# Designing a nanobody against a Sharpea Hpt domain

The starting design is a nanobody (VHH) that the model cannot place on its target with confidence. That target is an Hpt domain-containing protein from Sharpea, possibly just one domain of it.

Target sequence: MKREDCILHGINYDDGVHRVVDNEELYQHFLKIFPQDPSYYELVNALASKKAEEAFQAAHKLKGVAANLSLDALYKPVCILVEELRRHDLSHIDQSFPPVKKAYVDIVDFITHSS

Starting nanobody: QVQLVESGGGLVQAGGSLRLSCAASGNIYKIKAMGWYRQTPGSQRELVATIVSLAGSSAGNTNYVDSVKGRFTISGDNAKNTVYLQMSSLKPEDTAVYYCNLVQLDYDTGGTYTYWGQGTQVTVSS

The two are predicted to dock like this:
């Protein structure tokens, strides 16, 4: 994956490499396995079942992974969703979830087709 | 607070095999990468193999430098927080000090923590 292409897809490449002690190859490895992280689909399943606590736990995990991998485009909307779910407030999901889905799908699609 | 204990290095003839082990003890996170780097005098440490865990281990969670693909296999035992490097078809150019590495990510705080073992010598004679 090229640095410039990562940036275009909302991945803060320089911050991500710095977080893993300037080990670019290791950062690339973490990015490649991100689509295998179950947190997003756990979130989708919990929201579909209206299980607010399970949705909060899944969104919190997804936020943590996005923070650790510097997936800024995903991190920002998932932060908003996490704070709503912390309160078990499902009344704004129609506004707060679509940006999370879009960012996730865009990043995963990019990672899956890069090599 | 985290300690890495390496074992399994030594002297071996070209074409031979060795198995390296690295056991991690202390506060080990679920989001982590464990692996092996190697270094010869006068050079930087180079990646050899990594295994990465986000929610558990799978076959797609490993990575290798091109020069060892097909010869080295990294595997993990999550119950023991231990990784292994099975090295086969060894060549003189594999001679180096091999270091165990752990990088773990605290998803609650966003912190990243890196640990190194003391290194184990692998010497491959022709």

All structures and binding outcomes here are computed, not measured. Residues are numbered sequentially along each chain, without an antibody numbering scheme. Mutations are always in the nanobody. Each trial modifies the running best, and its mutations carry forward only if it ranks better.

## CDR3 and its neighboring loops

Problem: Trial 1 makes A33V in CDR1 and V103W in CDR3, neither of which has reliable contacts to begin with. What do larger hydrophobic side chains do?

Solution: The variant ranks worse. Its position remains uncertain, so contacts cannot explain why.

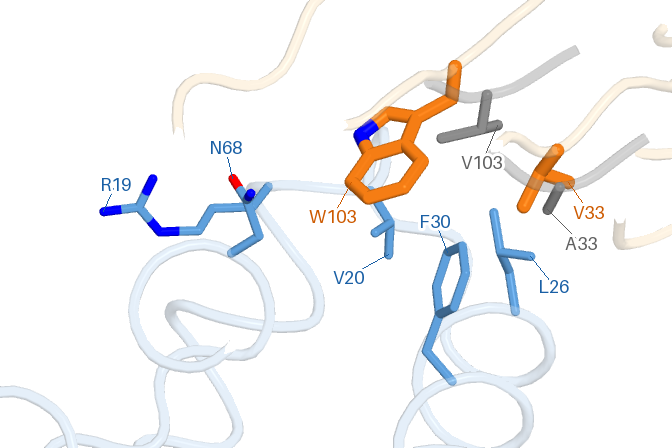
V103W and A33V near target R19, V20, L26, F30 and N68, with old side chains gray, new ones orange and target residues blue. Throughout, dashed lines are the polar contacts of just the one model drawn; the text counts only contacts that most of the models share.

Problem: Trial 2 makes V103L and G110Q in CDR3, again with no dependable contacts beforehand. How does this pair fare?

Solution: The modelled interface improves greatly, giving a new running best with a defined pose. L103 rests against target V20, while Q110 meets target A67 and forms a backbone hydrogen bond to R19. Leucine's longer reach may help, as may replacing a flexible glycine, but their effects cannot be separated.

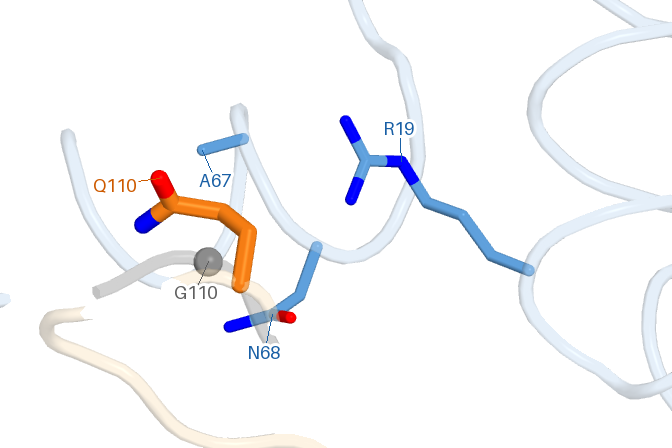
G110Q beside target R19, A67 and N68.

Problem: Trial 3 combines S53A in CDR2 with L105F in CDR3. S53 grazes target F30 and I33, and L105 lies against target N68. What follows?

Solution: The changes are predicted to diminish binding. A53 has no lasting contact, while F105 reaches target R19, V20, F30 and N68. However, nanobody D106 loses its backbone hydrogen bond to N68, and Y107 leaves target V65. The ring may gain its contacts by displacing the rest of the loop.

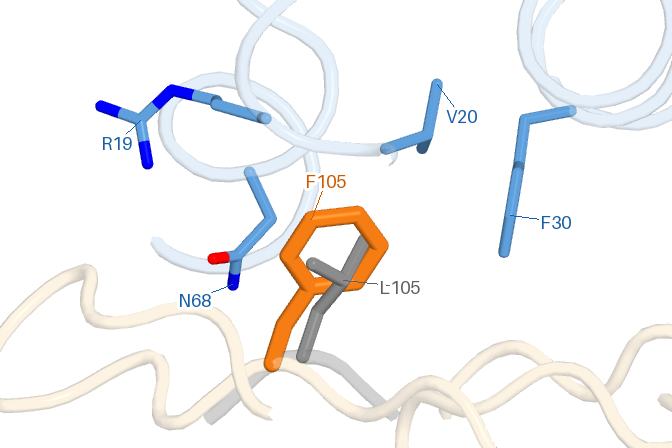
L105F among target R19, V20, F30 and N68.

Problem: Trial 4 makes L105S and Y107K in CDR3, where L105 meets target N68 and Y107 covers target G64 and V65. What is the effect of more polar side chains?

Solution: The variant is far less likely to bind, by the model, and has no reliable pose. Serine and lysine probably cannot replace the packing surface of leucine and tyrosine.

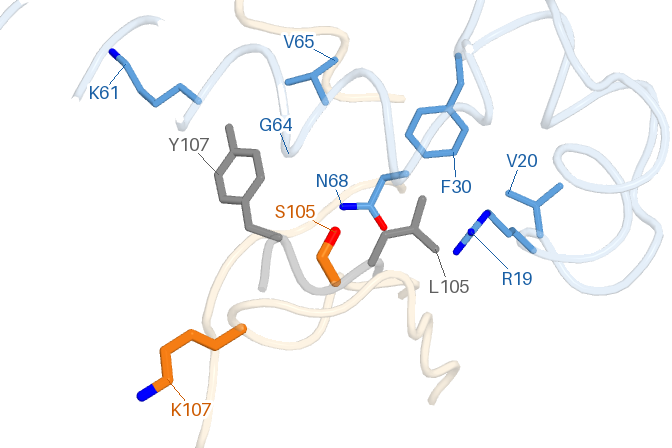
Y107K and L105S superimposed on the earlier pose, near target V20, F30, K61, G64, V65 and N68.

Problem: Trial 5 pairs I31E in CDR1 with T114S in CDR3. I31 nestles against target F30, V65 and N68, and T114 brushes target V21. How does the interface respond?

Solution: The modelled interface deteriorates sharply, and the placement becomes uncertain. Burying a charge beside F30 and V65 is a plausible cause, though T114S may contribute.

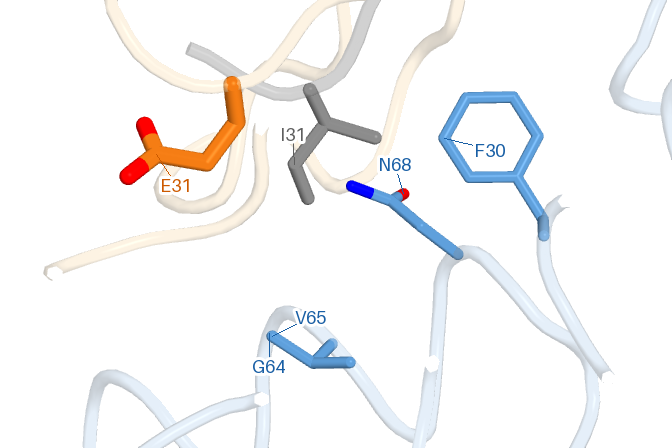
I31E near target F30, G64, V65 and N68.

Problem: Trial 6 makes K32V, V52L and L103W, one in each CDR. K32 skims target F30, V52 sits against target H29, F30 and I33, and L103 meets target V20. Where does this variant rank?

Solution: It ranks far worse, with no trustworthy pose. Both trials containing W103 fare poorly, suggesting that tryptophan is too bulky here, although neither tests it alone.

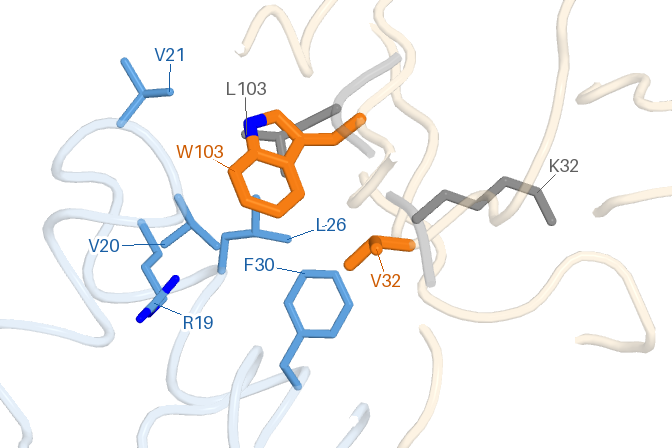
L103W and K32V superimposed on the earlier pose, near target R19, V20, V21, L26 and F30.

## The CDR3 tip and the CDR2 surface

Problem: Trial 7 makes D108H and Q110V in CDR3. D108 lightly touches target H60, while Q110 contacts target A67 and bonds to R19 through the backbone. What happens?

Solution: The variant is less likely to bind, by the model. H108 still only grazes H60, and V110 retains just a faint contact with R19. Valine, branched close to the backbone, may alter the loop shape that supports the hydrogen bond.

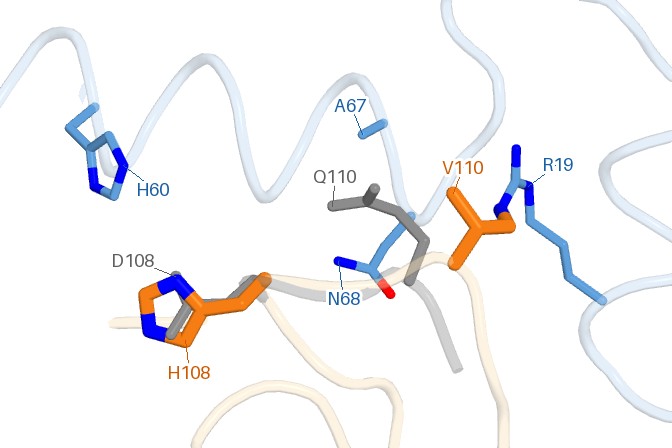
Q110V and D108H with target R19, H60, A67 and N68.

Problem: Trial 8 combines T50R and L54H in CDR2 with D108E in CDR3. T50 and D108 brush target H29 and H60, respectively, and L54 lies on target F30, I33 and L69. What is the result?

Solution: The modelled interface deteriorates. R50 reaches target L26, H54 touches target I33 and hydrogen-bonds to D37, and E108 has no stable partner. Nanobody L103 gains target F30, but nanobody A33 and N61 lose target L26 and I33, respectively. The new bond may not repay the lost hydrophobic packing.

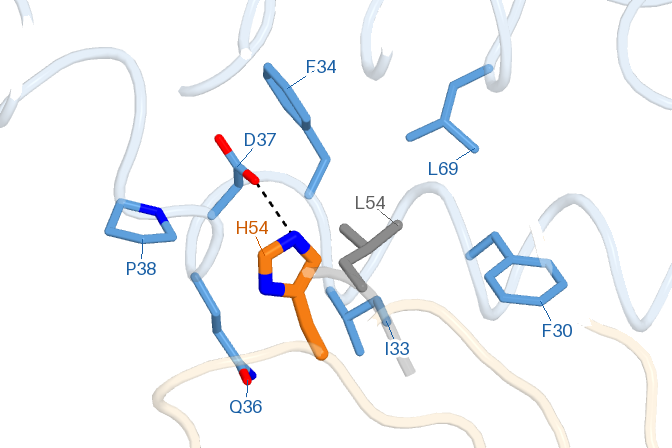
L54H near target F30, I33, Q36, D37 and L69.

Problem: Trial 9 makes L105Y and D106E in CDR3. L105 rests on target N68, to which D106 makes a backbone hydrogen bond. What does lengthening both side chains do?

Solution: The pair is predicted to diminish binding greatly, and the model no longer settles on a pose. As with phenylalanine, a ring at 105 may crowd the loop, though D106E could also be responsible.

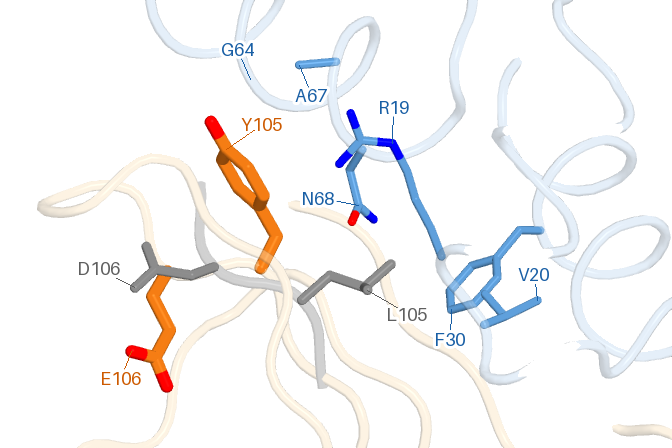
L105Y and D106E near target R19, V20, F30, G64, A67 and N68.

Problem: Trial 10 makes G56I in CDR2, with L103I and D106S in CDR3. G56 grazes target P38, L103 contacts target V20, and D106 has its backbone bond to target N68. How does the trio fare?

Solution: It ranks far worse and cannot be placed reliably. Isoleucine may fit differently from leucine despite its equal size, but lost glycine flexibility or the change at 106 could matter as much.

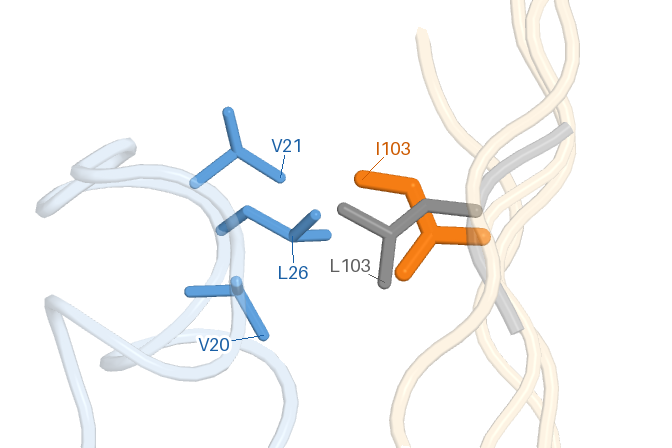
L103I beside target V20, V21 and L26.

## CDR1 and the surface around target F30

Problem: Trial 11 makes K32N in CDR1 and S57T in CDR2. The old residues only skim target F30 and Q36, respectively. What comes of changing them?

Solution: The pair is predicted to boost binding, and the variant becomes the running best. N32 still grazes F30, and T57 has no persistent contact. The contacts do not explain the gain.

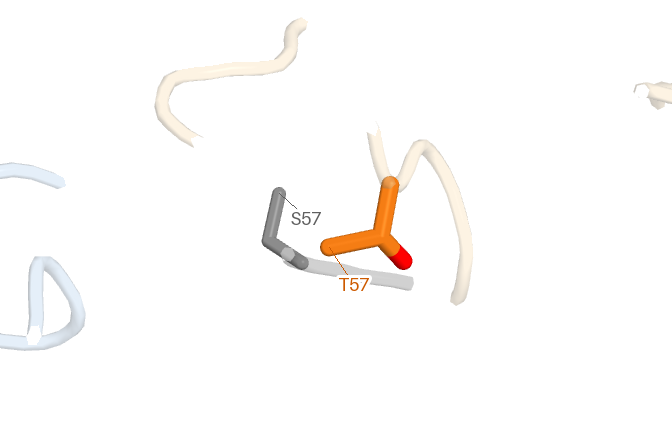
S57T with the two designs superimposed and no target residue close enough to draw.

Problem: Trial 12 makes Y29S, K30G and I31Y in CDR1. Y29 and K30 have no regular partners, while I31 meets target F30, V65 and N68. What does reshaping this loop do?

Solution: The modelled interface improves greatly, and all three mutations carry forward. S29 and G30 remain unengaged, but Y31 spreads across target F30, I33, F34, V65 and L69 and hydrogen-bonds to D37. Nanobody V52, L54 and A59 gain target L26, D37 and Q36, respectively. Nanobody A33 and L54 leave target F30, and framework Y37 loses its bond to target N23. Tyrosine seems suited to a hydrophobic patch with an acidic edge, though its smaller neighbors may help it settle there.

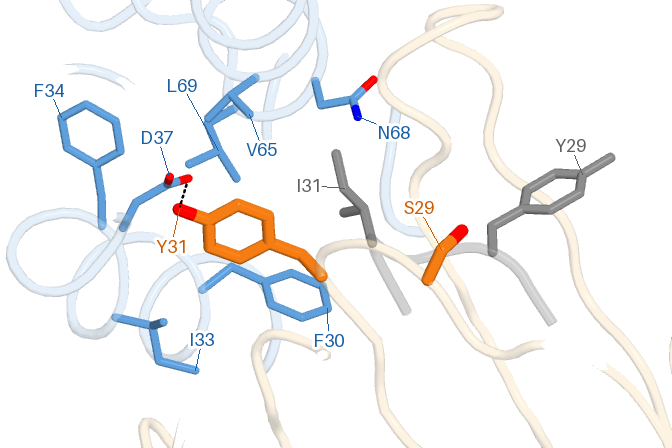
I31Y and Y29S with target F30, I33, F34, D37, V65, N68 and L69.

Problem: Trial 13 makes Y31G in CDR1 and L103F in CDR3. Y31 holds the contacts just described, and L103 now touches target V20, L26 and F30. What is the effect of trading a ring in one loop for a ring in the other?

Solution: The variant is far less likely to bind, by the model. G31 merely brushes target F30 and N68, while F103 keeps leucine's partners and adds target V21. Emptying the tyrosine's site probably costs more than the extra contact returns.

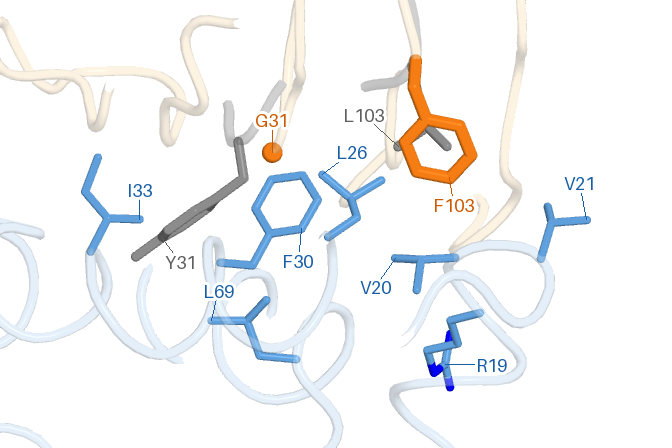
L103F and Y31G with target V20, V21, L26, F30, I33 and L69.

## The contacts flanking CDR1

Problem: Trial 14 makes L54F in CDR2 and L105I in CDR3. L54 lies against target I33 and D37, and L105 now spans target V20, F30 and N68. How do these hydrophobic swaps rank?

Solution: They rank far worse. F54 adds target Q36 and P38, but I105 loses V20. Nanobody V52 and A59 lose target L26 and Q36, and framework N61 loses its hydrogen bond to target H29. The altered shapes may shift the nanobody out of a close fit.

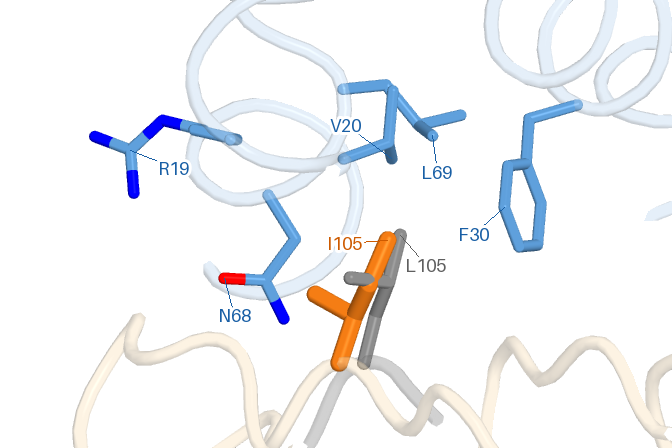
L105I among target R19, V20, F30, N68 and L69.

Problem: Trial 15 pairs L54Y in CDR2 with Y107H in CDR3. L54 contacts target I33 and D37, and Y107 now covers target K61 and G64. What happens?

Solution: The modelled interface deteriorates markedly. Y54 touches D37 and P38 but leaves I33, and H107 exchanges K61 for V65. Nanobody L105 gains a backbone bond to target N68, while A59 and N63 lose target Q36 and H29. Tyrosine may be too large at 54, and histidine too short at 107.

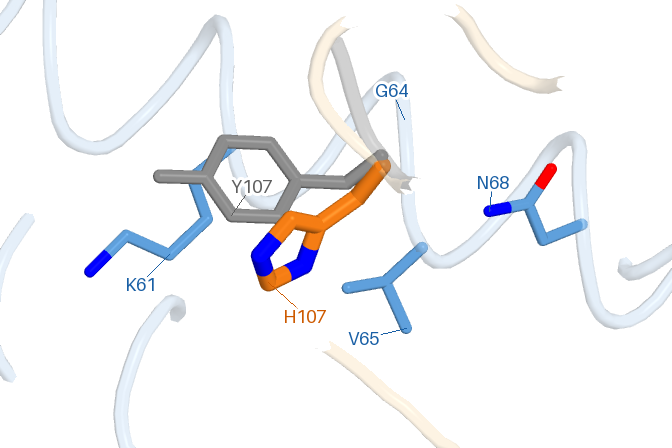
Y107H beside target K61, G64, V65 and N68.

Problem: Trial 16 makes N32S in CDR1 and Q110G in CDR3. N32 skims target F30, while Q110 meets target A67 and keeps its backbone bond to R19. What do smaller residues do here?

Solution: They are predicted to diminish binding substantially. S32 still skims F30, but G110 only brushes target R19 and N68, and nanobody N61 loses its bond to target H29. Together with the valine trial, this suggests that glutamine helps hold the loop against the target.

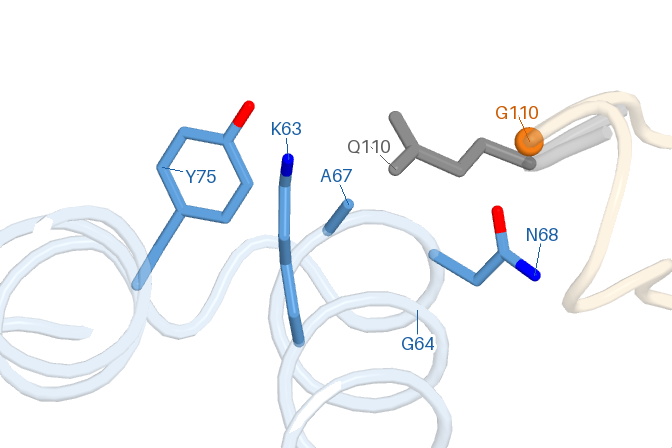
Q110G near target K63, G64, A67, N68 and Y75.

Problem: Trial 17 makes L54M in CDR2 and Y107K in CDR3. L54 rests on target I33 and D37, and Y107 on target K61 and G64. How do more flexible side chains fare?

Solution: The variant ranks far worse. M54 trades I33 for Q36, and K107 only grazes target K61, G64 and N68. Nanobody V52 and L103 both lose target L26, although L105 gains a backbone bond to N68. Lysine lacks tyrosine's flat face and may also be repelled by K61.

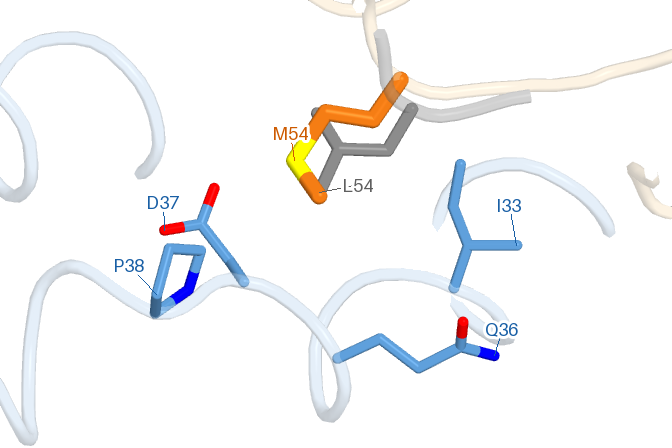
L54M beside target I33, Q36, D37 and P38.

## What this target wants

The best design overall comes from trial 12. It carries Y29S, K30G, I31Y, K32N, S57T, V103L and G110Q, ranks far better than the start, and has a confidently predicted interface.

Final nanobody: QVQLVESGGGLVQAGGSLRLSCAASGNISGYNAMGWYRQTPGSQRELVATIVSLAGTSAGNTNYVDSVKGRFTISGDNAKNTVYLQMSSLKPEDTAVYYCNLLQLDYDTQGTYTYWGQGTQVTVSS

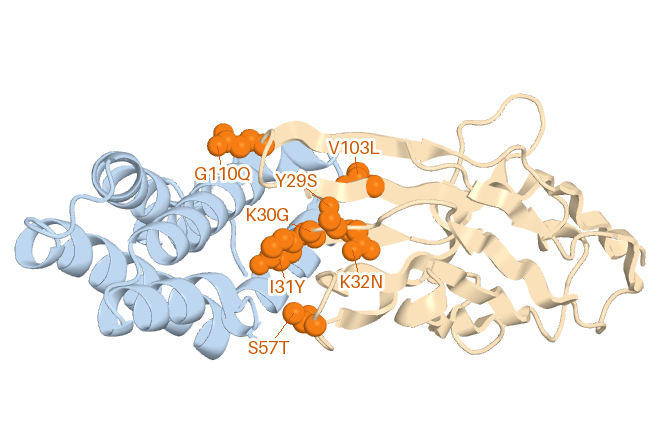
The whole final complex, with the target pale blue, the nanobody pale orange and side chains that differ from the start as orange spheres.

The predictions favor covering the hydrophobic surface around target F30 with all three CDRs. Nanobody position 31 suits tyrosine, whose ring fills the patch and whose hydroxyl can reach target D37. Compact hydrophobic residues surround it: A33 and V52 by target L26, L54 on target I33, and L103 and L105 against target V20 and F30.

At the edges, the predictions favor Y107 against target K61 and G64, and Q110 by target A67 and R19. Nanobody T112 hydrogen-bonds to the backbone of R19, A59 meets target Q36, and framework N61 and N63 contact target H29, though none of these is varied.

Because mutations always come in groups, individual preferences remain inferences. The predictions disfavor glutamate or glycine at 31, rings at 54, 103 and 105, isoleucine at 103 or 105, methionine at 54, lysine or histidine at 107, and glycine or valine at 110. Above all, they discourage gaining a local contact at the cost of packing elsewhere.